The target is a Rieske domain-containing protein from a Marinimicrobia bacterium: MTNWTKLTDCRNLPVQQGRVVVVNEKPIAVFNIDGEFTAMDNRCPHRGGSLGDGEIEGEIVTCPWHGWQFNCRTGRAVENSSITVPTFPVDVRPDGLFVRID

We start from this antibody Fv: VH: QVQLLESGGKLVKPGGSLRLSCAASGFTVRDDPLIWIRQAPGKGLEWISYISYNDINKIYADSLMGRFTISRDNAKNSLYLQMNSLRTEDTAVYYCARYNDPSYYGSGSDEYNVHWGQGTLVTVSS VL: DIVMTQSPLSLPVTPGEPASISCRSSQSLVRARGNQNLEWYLQKPGQSPQLLIYLGSNRYSGVPDRFSGSGSGTDFTLKISRVEAEDAGVYYCMQFAQLPETFGGGTKVEIK

In silico complex, binder last:
């Protein structure tokens, strides 16, 4: 399996914003947190809201559906740390952003 | 169109084990969070277990004391509840439930759907 | 866990008269977007629960307009403007602001 997949050019993603990107048929939420890029599964584990469309304050994204909050770096839910969203490493290269899903 | 059908409920002696099934049609169980809820005869509803759409999160009510296990079989499009060390207080109708995921791909739709099965009765008695 | 408290436990109602059911949560059900993470269910005799109201105040598809939900934060109310015989059953509120999701103890509505 190829270790790294190039994201569509997300280097233009503004600070404190997220974007949904499809990688190998899987929606991935990519965030720019104070200049550092993070990636996690796009589906909120609660009821499936789109995390990449959520609002960000600090390193916390708020699911647009029911307001569950997750740390964009760790994928942990703020109010229940035993609930997590899978996170994926991001590598910043001269030609774009790369993510490793597996 | 969406249907959930529970099965496997029967009379079991205390200390026994039982596996409940919830067969889904009209949607793919892989794509949705699924829940088990129970209702003891003449009593209220009790959430007992939850599984996220990708199996990462499996959460159980503390009252279960680790005796139950939730699982999903995507090939059979089914949800399961393995119940061990059964006690008389586990006597209940067991429901499976599904919450719709209206947006998988940034659609923004807020179509709200909740589906419950008809339930299956588990009786724990000597 | 968020504790949900319903009142009254039993509510006998004359057909055609209004009914009101209260639900109080041990902590706010409001999250960042102002959503009220509360549902109301009706369980008619011999049936599985059915959704009436979602997000505190929205009627689910097919629910008659005599049903309405209101309230915010920790205090929620389900009202039936004119009770009909088919409305008999047990009403539950449920919070989904956090896991475990929890139900109120139920309000049994009986038609006299």
């Amino acid at each position: 399996m190829t270790n790294w997949t190039k994201l569509t050019d997300c280097r233009n993603l503004p600070v404190q914003q997220g974007r949904v990107v499809v990688v190998n048929e899987k929606p991935i939420a990519v965030f720019n947190i104070d200049g550092e890029f993070t990636a996690m599964d796009n589906r909120c584990p609660h009821r499936g809201g789109s995390l990449g469309d959520g609002e960000i304050e600090g390193e916390i994204v708020t699911c647009p559906w029911h307001g569950w909050q997750f740390n964009c770096r760790t994928g942990r839910a703020v109010e229940n740390s035993s609930i997590t969203v899978p996170t994926f490493p991001v590598d910043v290269r001269p030609d774009g952003l790369f993510v490793r899903i597996d | 169109q969406v249907q959930l059908l529970e099965s496997g409920g029967k009379l079991v002696k205390p200390g026994g084990s039982l596996r409940l099934s919830c067969a889904a049609s009209g949607f793919t169980v892989r794509d949705d969070p699924l829940i088990w809820i129970r209702q003891a005869p003449g009593k209220g509803l009790e959430w007992i277990s939850y599984i996220s759409y990708n199996d990462i999160n499996k959460i159980y009510a503390d009252s279960l004391m680790g005796r139950f296990t939730i699982s999903r079989d995507n090939a059979k499009n089914s949800l399961y509840l393995q119940m061990n060390s059964l006690r008389t207080e586990d006597t209940a109708v067991y429901y499976c439930a599904r919450y719709n995921d209206p947006s998988y791909y940034g659609s923004g739709s807020d179509e709200y759907n909740v589906h419950w099965g008809q339930g299956t009765l588990v009786t724990v008695s000597s | 866990d968020i504790v949900m408290t319903q009142s009254p436990l039993s509510l006998p109602v004359t057909p055609g008269e209004p009914a009101s059911i209260s639900c109080r949560s041990s902590q706010s059900l409001v999250r960042a977007r102002g959503n009220q993470n509360l549902e109301w269910y009706l369980q008619k005799p011999g049936q599985s629960p059915q959704l009436l109201i979602y997000l505190g105040s929205n009627r689910y598809s097919g629910v008659p307009d005599r049903f309405s939900g209101s309230g915010s934060g920790t205090d929620f109310t389900l009202k039936i403007s004119r009770v009909e015989a088919e409305d008999a059953g047990v009403y539950y509120c449920m919070q989904f602001a956090q896991l475990p999701e929890t139900f109120g103890g139920g309000t049994k509505v009986e038609i006299k």

Residues are numbered sequentially along each chain, with H: marking the heavy chain, L: the light chain, and no prefix the target. The site centres on two target loops, Arg43 to Gly48 and Pro64 to His66, flanked by Asp41, Trp68, Glu79 and Ile83. Every structure and outcome here is a computed prediction, untested by experiment.

## Trial 1: Around Arg47

We change H:proline 33 to aspartate, H:tyrosine 99 to glycine and L:glutamate 39 to arginine. The proline grazes Pro45, His46 and Arg47, while the tyrosine packs against Arg47 and the glutamate pairs with its charge.

The design ranks worse than the start, with no reliable pose. Removing packing and facing Arg47 with another positive charge are plausible causes.

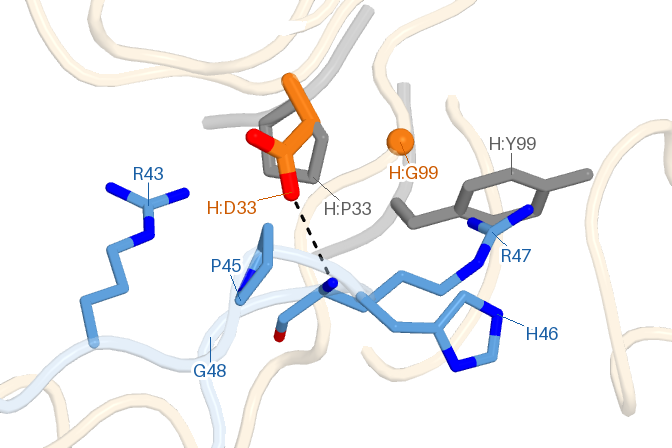
H:proline 33 to aspartate and H:tyrosine 99 to glycine near Pro45, His46 and Arg47, with old side chains gray, new ones orange and target residues blue. The close-ups each come from a single predicted structure, whose polar contacts are dashed; the text counts only contacts that most of the models share.

## Trial 2: Two heavy-chain loops

Next come H:aspartate 32 to serine, H:proline 33 to methionine and H:proline 102 to tyrosine. H:Asp32 has no stable contact, H:Pro33 skims the target, and H:Pro102 rests on Trp65.

The modelled interface improves, and this becomes the current lead. H:Met33 packs across Pro45, His46 and Arg47, H:Ser32 brushes Arg43, and H:Tyr102 finds no lasting partner. The methionine's longer reach may explain the gain.

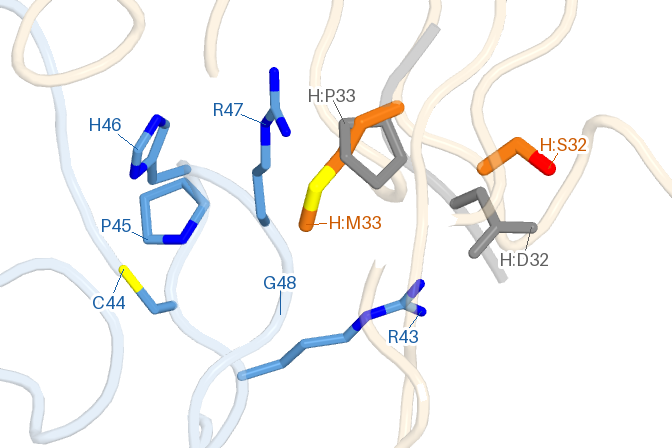
H:proline 33 to methionine and H:aspartate 32 to serine beside Arg43 through Gly48.

## Trial 3: Near Pro45 and Trp68

We try H:tyrosine 50 to valine, L:alanine 97 to lysine and L:leucine 99 to asparagine. H:Tyr50 hydrogen-bonds to the Pro45 backbone, the L:Ala97 backbone bonds to Trp68, and L:Leu99 lies against Trp68 and Ile83.

The ranking is about level, so the current lead stays. L:Lys97 keeps the backbone bond, but H:Val50 disengages and L:Asn99 hardly reaches its neighbours. New contacts elsewhere, including a salt bridge from H:Asp31 to Arg43, may compensate.

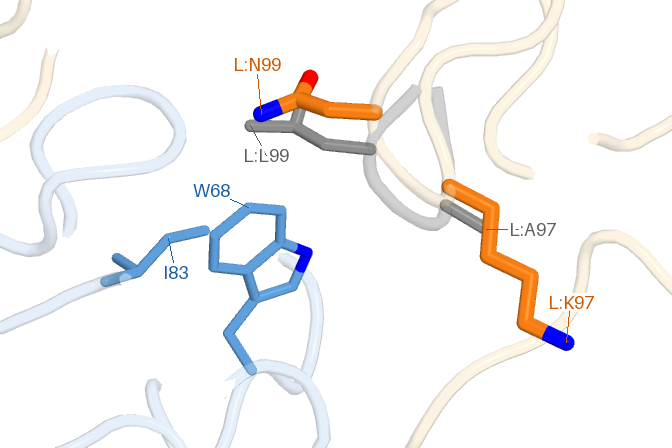
L:leucine 99 to asparagine and L:alanine 97 to lysine near Trp68 and Ile83.

## Trial 4: Light-chain aromatics

L:asparagine 37 to tryptophan comes with L:leucine 99 to phenylalanine. The asparagine lies against His66, the leucine against Trp68 and Ile83.

This pair is predicted to impair binding and is dropped. The placement is too uncertain to read contacts, though the added bulk may crowd the interface.

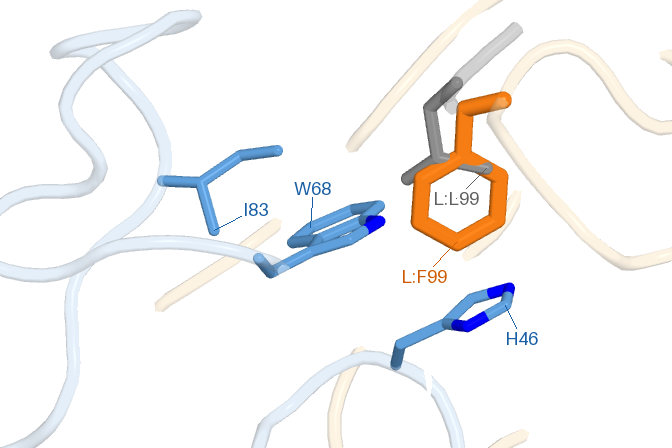
L:leucine 99 to phenylalanine beside His46, Trp68 and Ile83.

## Trial 5: Prolines and a glycine

Here we make H:methionine 33 to proline, H:tyrosine 102 to proline and H:tyrosine 104 to glycine. H:Met33 covers Pro45 through Arg47, H:Tyr102 has no regular partner, and H:Tyr104 meets Pro27.

The design ranks worse than the current lead and has no dependable pose. Giving up the packing at H:33 and H:104 could account for that.

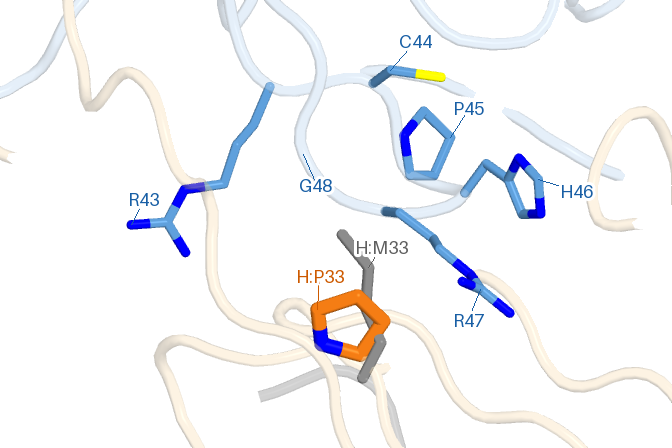
H:methionine 33 to proline beside Arg43 through Gly48.

## Trial 6: From Asp41 to His66

The mutations are H:tyrosine 53 to threonine, H:tyrosine 112 to tryptophan and L:methionine 94 to isoleucine. H:Tyr53 hydrogen-bonds to Asp41 and the Arg43 backbone while packing on Arg43 and Pro45. The other two graze Arg47, and H:Tyr112 also skims His66.

The modelled interface deteriorates, leaving the pose unresolved. Threonine is probably too short to do the tyrosine's work.

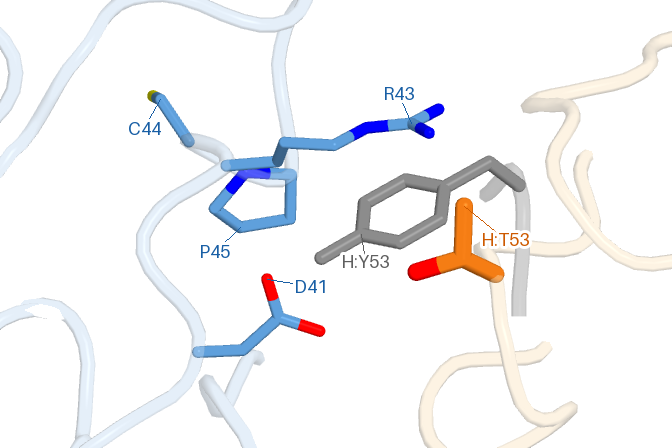
H:tyrosine 53 to threonine near Asp41, Arg43 and Pro45.

## Trial 7: Glutamates in CDR-H2

Now take H:tyrosine 53 to glutamate and H:asparagine 57 to glutamate. The tyrosine engages Asp41, Arg43 and Pro45; the asparagine touches Ile83 and bonds to the Thr84 backbone.

This design is predicted to bind far worse. No trustworthy pose emerges, but replacing a ring with negative charge beside Asp41 is a likely cost.

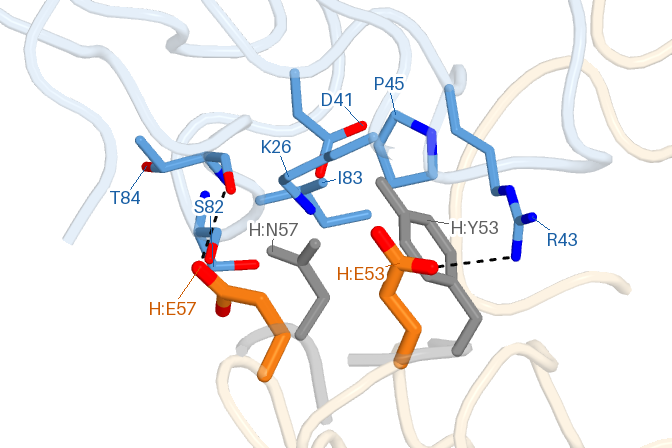
H:tyrosine 53 to glutamate and H:asparagine 57 to glutamate near Asp41, Arg43, Ile83 and Thr84.

## Trial 8: Both chains at His46

We combine H:methionine 33 to tyrosine with L:phenylalanine 96 to valine. The methionine spans Pro45 through Arg47. The phenylalanine packs against His46, Arg47 and His66, and its backbone bonds to His46.

The modelled interaction gets stronger, and both mutations enter the current lead. H:Tyr33 extends the packing to Gly48 and hydrogen-bonds to the Cys44 and Gly48 backbones, while L:Val96 retains only Arg47. A ring tipped with a hydroxyl seems well suited to a loop with exposed backbone.

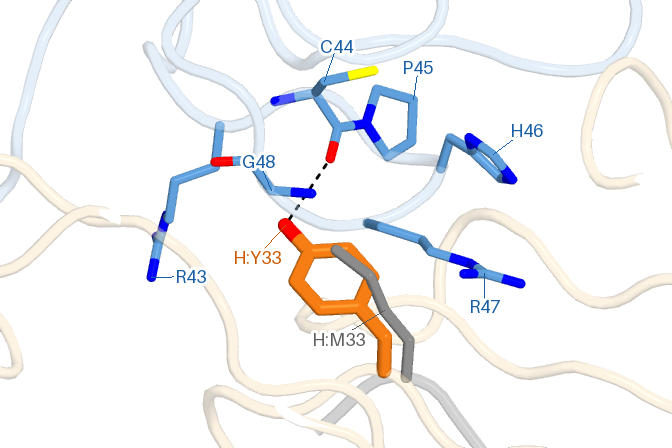
H:methionine 33 to tyrosine beside Cys44 through Gly48.

## Trial 9: Small hydroxyl side chains

Next are H:aspartate 101 to serine and L:valine 96 to threonine. The aspartate just reaches Arg47, and the valine packs against it.

The pair ranks better and is carried forward. Both new side chains touch the target only lightly, so their own contacts explain little. The benefit may be indirect, as H:Tyr50 gains a bond to the His46 backbone and H:Ser52 one to that of Pro45.

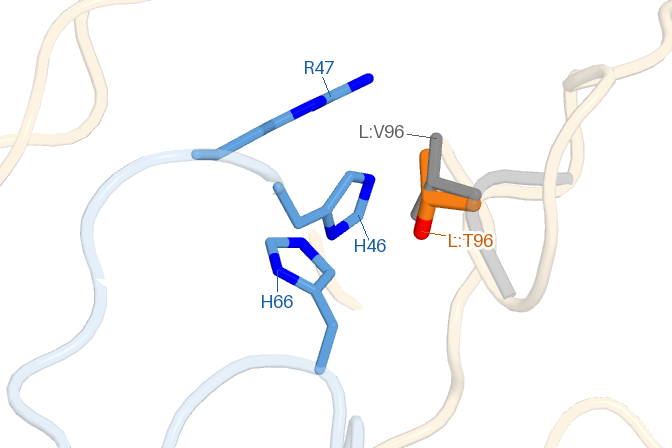
L:valine 96 to threonine among His46, Arg47 and His66.

## Trial 10: Changing side-chain sizes

We test H:tyrosine 99 to threonine, L:asparagine 37 to alanine and L:leucine 99 to phenylalanine. These residues pack on Arg47, His66 and Trp68 respectively, and L:Asn37 also bonds to the His66 backbone.

Predicted binding is essentially unchanged, and we keep the current lead. H:Thr99 still meets Arg47, and L:Phe99 reaches His46, Trp68 and Ile83, perhaps offsetting the bond that L:Ala37 gives up. Phenylalanine can apparently fit, which casts suspicion on the tryptophan in trial 4.

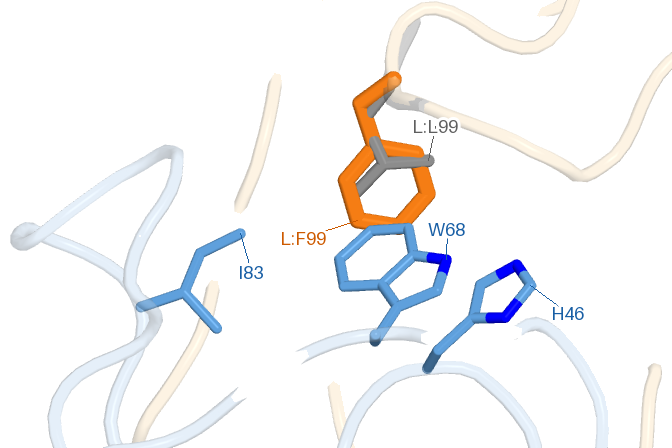
L:leucine 99 to phenylalanine with His46, Trp68 and Ile83.

## Trial 11: Along CDR-H3

Consider H:tyrosine 102 to glycine, H:glutamate 111 to glycine and H:asparagine 113 to isoleucine. The tyrosine brushes Gly48, and the others have no persistent contact.

Together they are predicted to improve binding, and they join the current lead. H:Gly102 and H:Ile113 stay off the target, but the H:Gly111 backbone bonds to Arg47. H:Ser101 now bonds to the Arg47 backbone, and the H:Asp110 backbone to His66. Glycine's flexibility may let the loop settle closer.

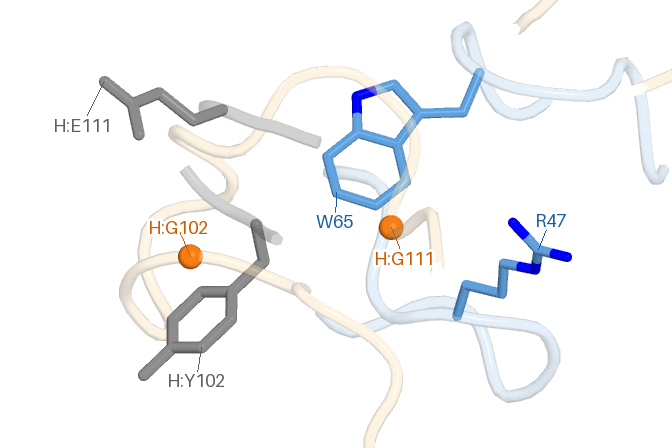
H:tyrosine 102 to glycine and H:glutamate 111 to glycine near Arg47 and Trp65, with the old binder laid onto the new pose.

## Trial 12: Around Trp65 and Gly67

We make H:glycine 108 to methionine and L:arginine 31 to isoleucine. The glycine skims Trp65. The arginine lies along His66 through Trp68, bonds to the Gly67 backbone and forms a salt bridge with Glu79.

The design ranks about the same and is not adopted. H:Met108 finds no partner, and L:Ile31 keeps only its Gly67 packing. The contacts do not explain why these losses cost so little.

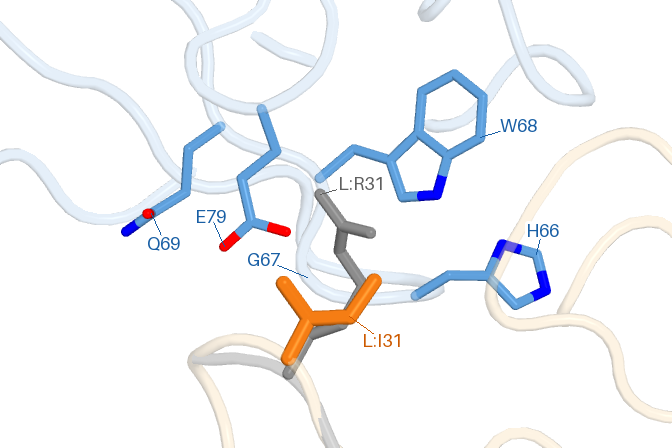
L:arginine 31 to isoleucine near His66, Gly67, Trp68 and Glu79.

## Trial 13: Heavy-chain tyrosines

The mutations are H:tyrosine 33 to arginine, H:tyrosine 53 to histidine and H:tyrosine 105 to threonine. H:Tyr33 bonds to the Cys44 backbone and covers Pro45 through Gly48, H:Tyr53 holds Asp41 and Arg43, and H:Tyr105 meets Val22.

The modelled interaction gets much weaker. H:His53 preserves the Asp41 bond, but H:Thr105 loses Val22. H:Arg33 bonds to the Arg47 backbone and packs only there and on Gly48. Reduced coverage, with positive charge beside Arg47, probably contributes.

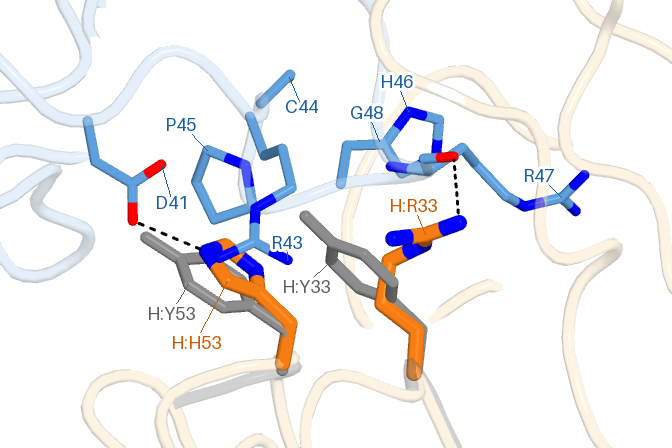
H:tyrosine 33 to arginine and H:tyrosine 53 to histidine beside Asp41 and Arg43 through Gly48.

## Trial 14: Tryptophan and proline

We pair H:tyrosine 53 to tryptophan with H:aspartate 110 to proline. The tyrosine bonds to Asp41 and packs there and on Arg43; the aspartate lies against His66 and bonds to it through its backbone.

The result ranks worse. H:Trp53 reaches Pro86 but loses the Asp41 bond, and H:Pro110 keeps its backbone bond without the packing. Either loss could matter.

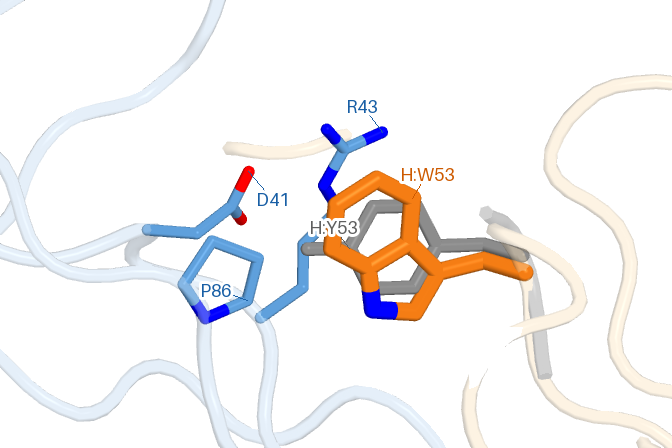
H:tyrosine 53 to tryptophan near Asp41, Arg43 and Pro86.

## Trial 15: Position 33 on each chain

Now come H:tyrosine 33 to serine and L:arginine 33 to tyrosine. The tyrosine engages Cys44 through Gly48, and the arginine rests on Thr62.

The modelled interface deteriorates sharply. L:Tyr33 bonds to the Glu55 and Thr62 backbones and packs out to Pro64, yet H:Ser33 merely grazes Arg43 and Pro45. Gains at the edge apparently cannot replace packing at the centre.

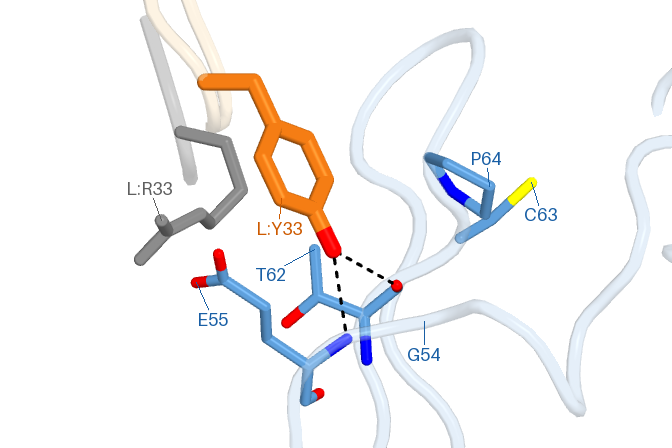
L:arginine 33 to tyrosine near Glu55, Thr62, Cys63 and Pro64.

## Trial 16: An acid and aromatics

We try H:tyrosine 53 to glutamate, H:aspartate 110 to tyrosine and L:threonine 96 to tryptophan. The original residues contact Asp41 and Arg43, His66, and Arg47 respectively.

This combination ranks far worse. H:Tyr110 packs on Trp65 and keeps the backbone bond to His66, while L:Trp96 meets Arg47 and His66. H:Glu53, however, sits close to Asp41, suggesting repulsion, as suspected in trial 7.

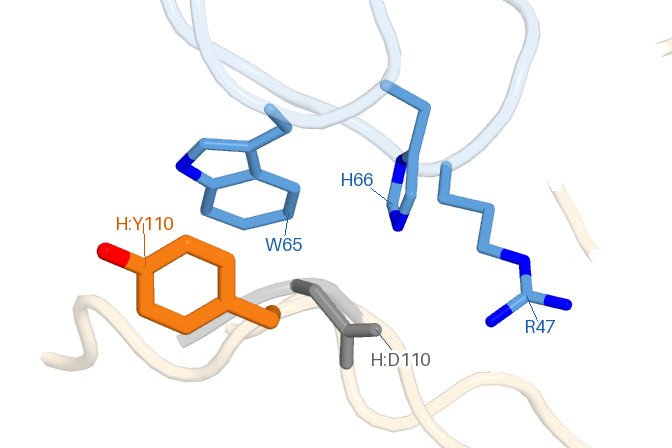
H:aspartate 110 to tyrosine near Arg47, Trp65 and His66.

## Trial 17: Polar replacements

Here are H:tyrosine 99 to aspartate, L:arginine 31 to histidine and L:leucine 99 to glutamine. H:Tyr99 packs on Arg47, L:Arg31 spans His66 through Trp68 and pairs with Glu79, and L:Leu99 touches His46 and Trp68.

The design is predicted to bind much worse. H:Asp99 forms a salt bridge with Arg47, L:His31 bonds to the Trp65 backbone but loses Glu79, and L:Gln99 keeps the leucine's partners. Since that Glu79 pairing seemed dispensable earlier, the cause may lie in burying polar groups, or in H:Asp110 losing His66.

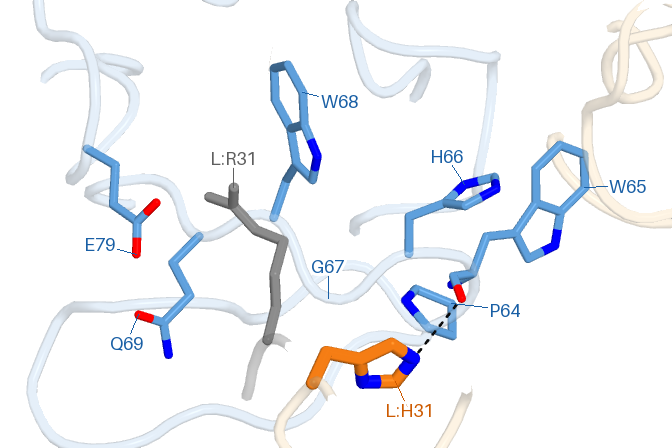
L:arginine 31 to histidine near Trp65, His66, Gly67 and Glu79.

## Trial 18: Pro45, Val22 and Arg47

We make H:tyrosine 50 to phenylalanine, H:tyrosine 105 to tryptophan and L:threonine 96 to aspartate. H:Tyr50 bonds to the Pro45 backbone, H:Tyr105 packs on Val22, and L:Thr96 on Arg47.

These mutations are predicted to impair binding. H:Phe50 loses the bond, and H:Trp105 keeps Val22. L:Asp96 pairs with Arg47 and bonds to His46 and His66, but H:Asp110 again lets go of His66. Another acid here may disturb the existing arrangement.

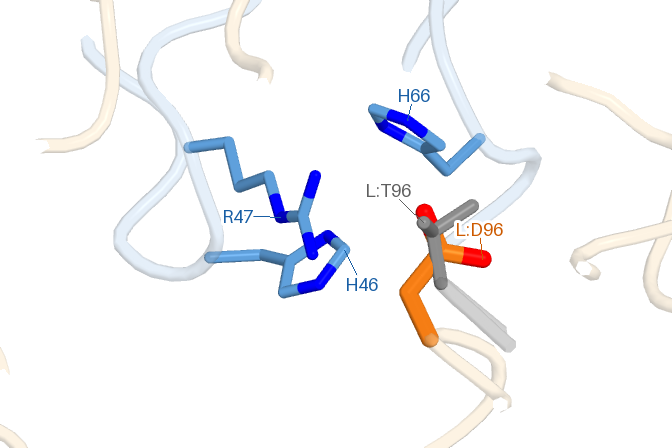
L:threonine 96 to aspartate among His46, Arg47 and His66.

## What the predictions favor

The best design comes from trial 11: VH: QVQLLESGGKLVKPGGSLRLSCAASGFTVRDSYLIWIRQAPGKGLEWISYISYNDINKIYADSLMGRFTISRDNAKNSLYLQMNSLRTEDTAVYYCARYNSGSYYGSGSDGYIVHWGQGTLVTVSS VL: DIVMTQSPLSLPVTPGEPASISCRSSQSLVRARGNQNLEWYLQKPGQSPQLLIYLGSNRYSGVPDRFSGSGSGTDFTLKISRVEAEDAGVYYCMQTAQLPETFGGGTKVEIK

It carries H:Ser32, H:Tyr33, H:Ser101, H:Gly102, H:Gly111, H:Ile113 and L:Thr96. It ranks far better than the start, with moderate confidence in its predicted interface.

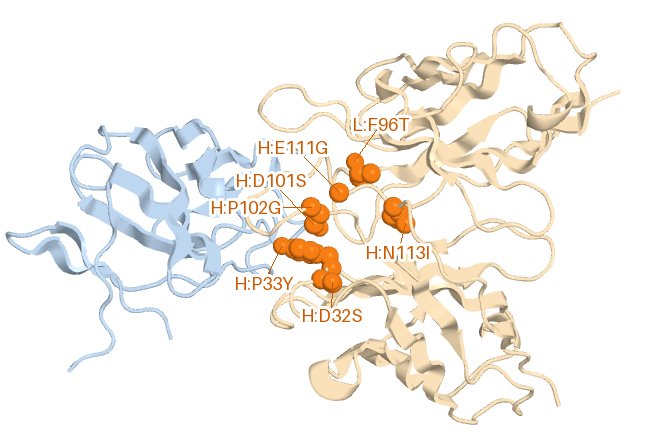
The whole final complex, with the target pale blue, the binder pale orange and side chains that differ from the start as orange spheres.

Because mutations arrive in groups, individual credit remains an inference. The predictions favor tyrosine at H:33, covering Pro45 through Gly48 and bonding to the Cys44 backbone, and tyrosine at H:53, bonding to Asp41 and packing on Arg43. They favor a small neutral side chain at L:96, and a flexible CDR-H3, with H:Ser101 and H:Gly111 bonding to Arg47 and H:Asp110 holding His66. The acids L:Glu39 and L:Glu101 pair with Arg47, and H:Asp31 with Arg43. H:50, H:99, L:31 and L:99 appear to tolerate some change.

The predictions argue against short or charged residues at H:33, an acid facing Asp41, tryptophan at L:37, and either arginines or extra acids around Arg47. Above all, they favor keeping the central loop closely covered, even when a change offers new contacts elsewhere.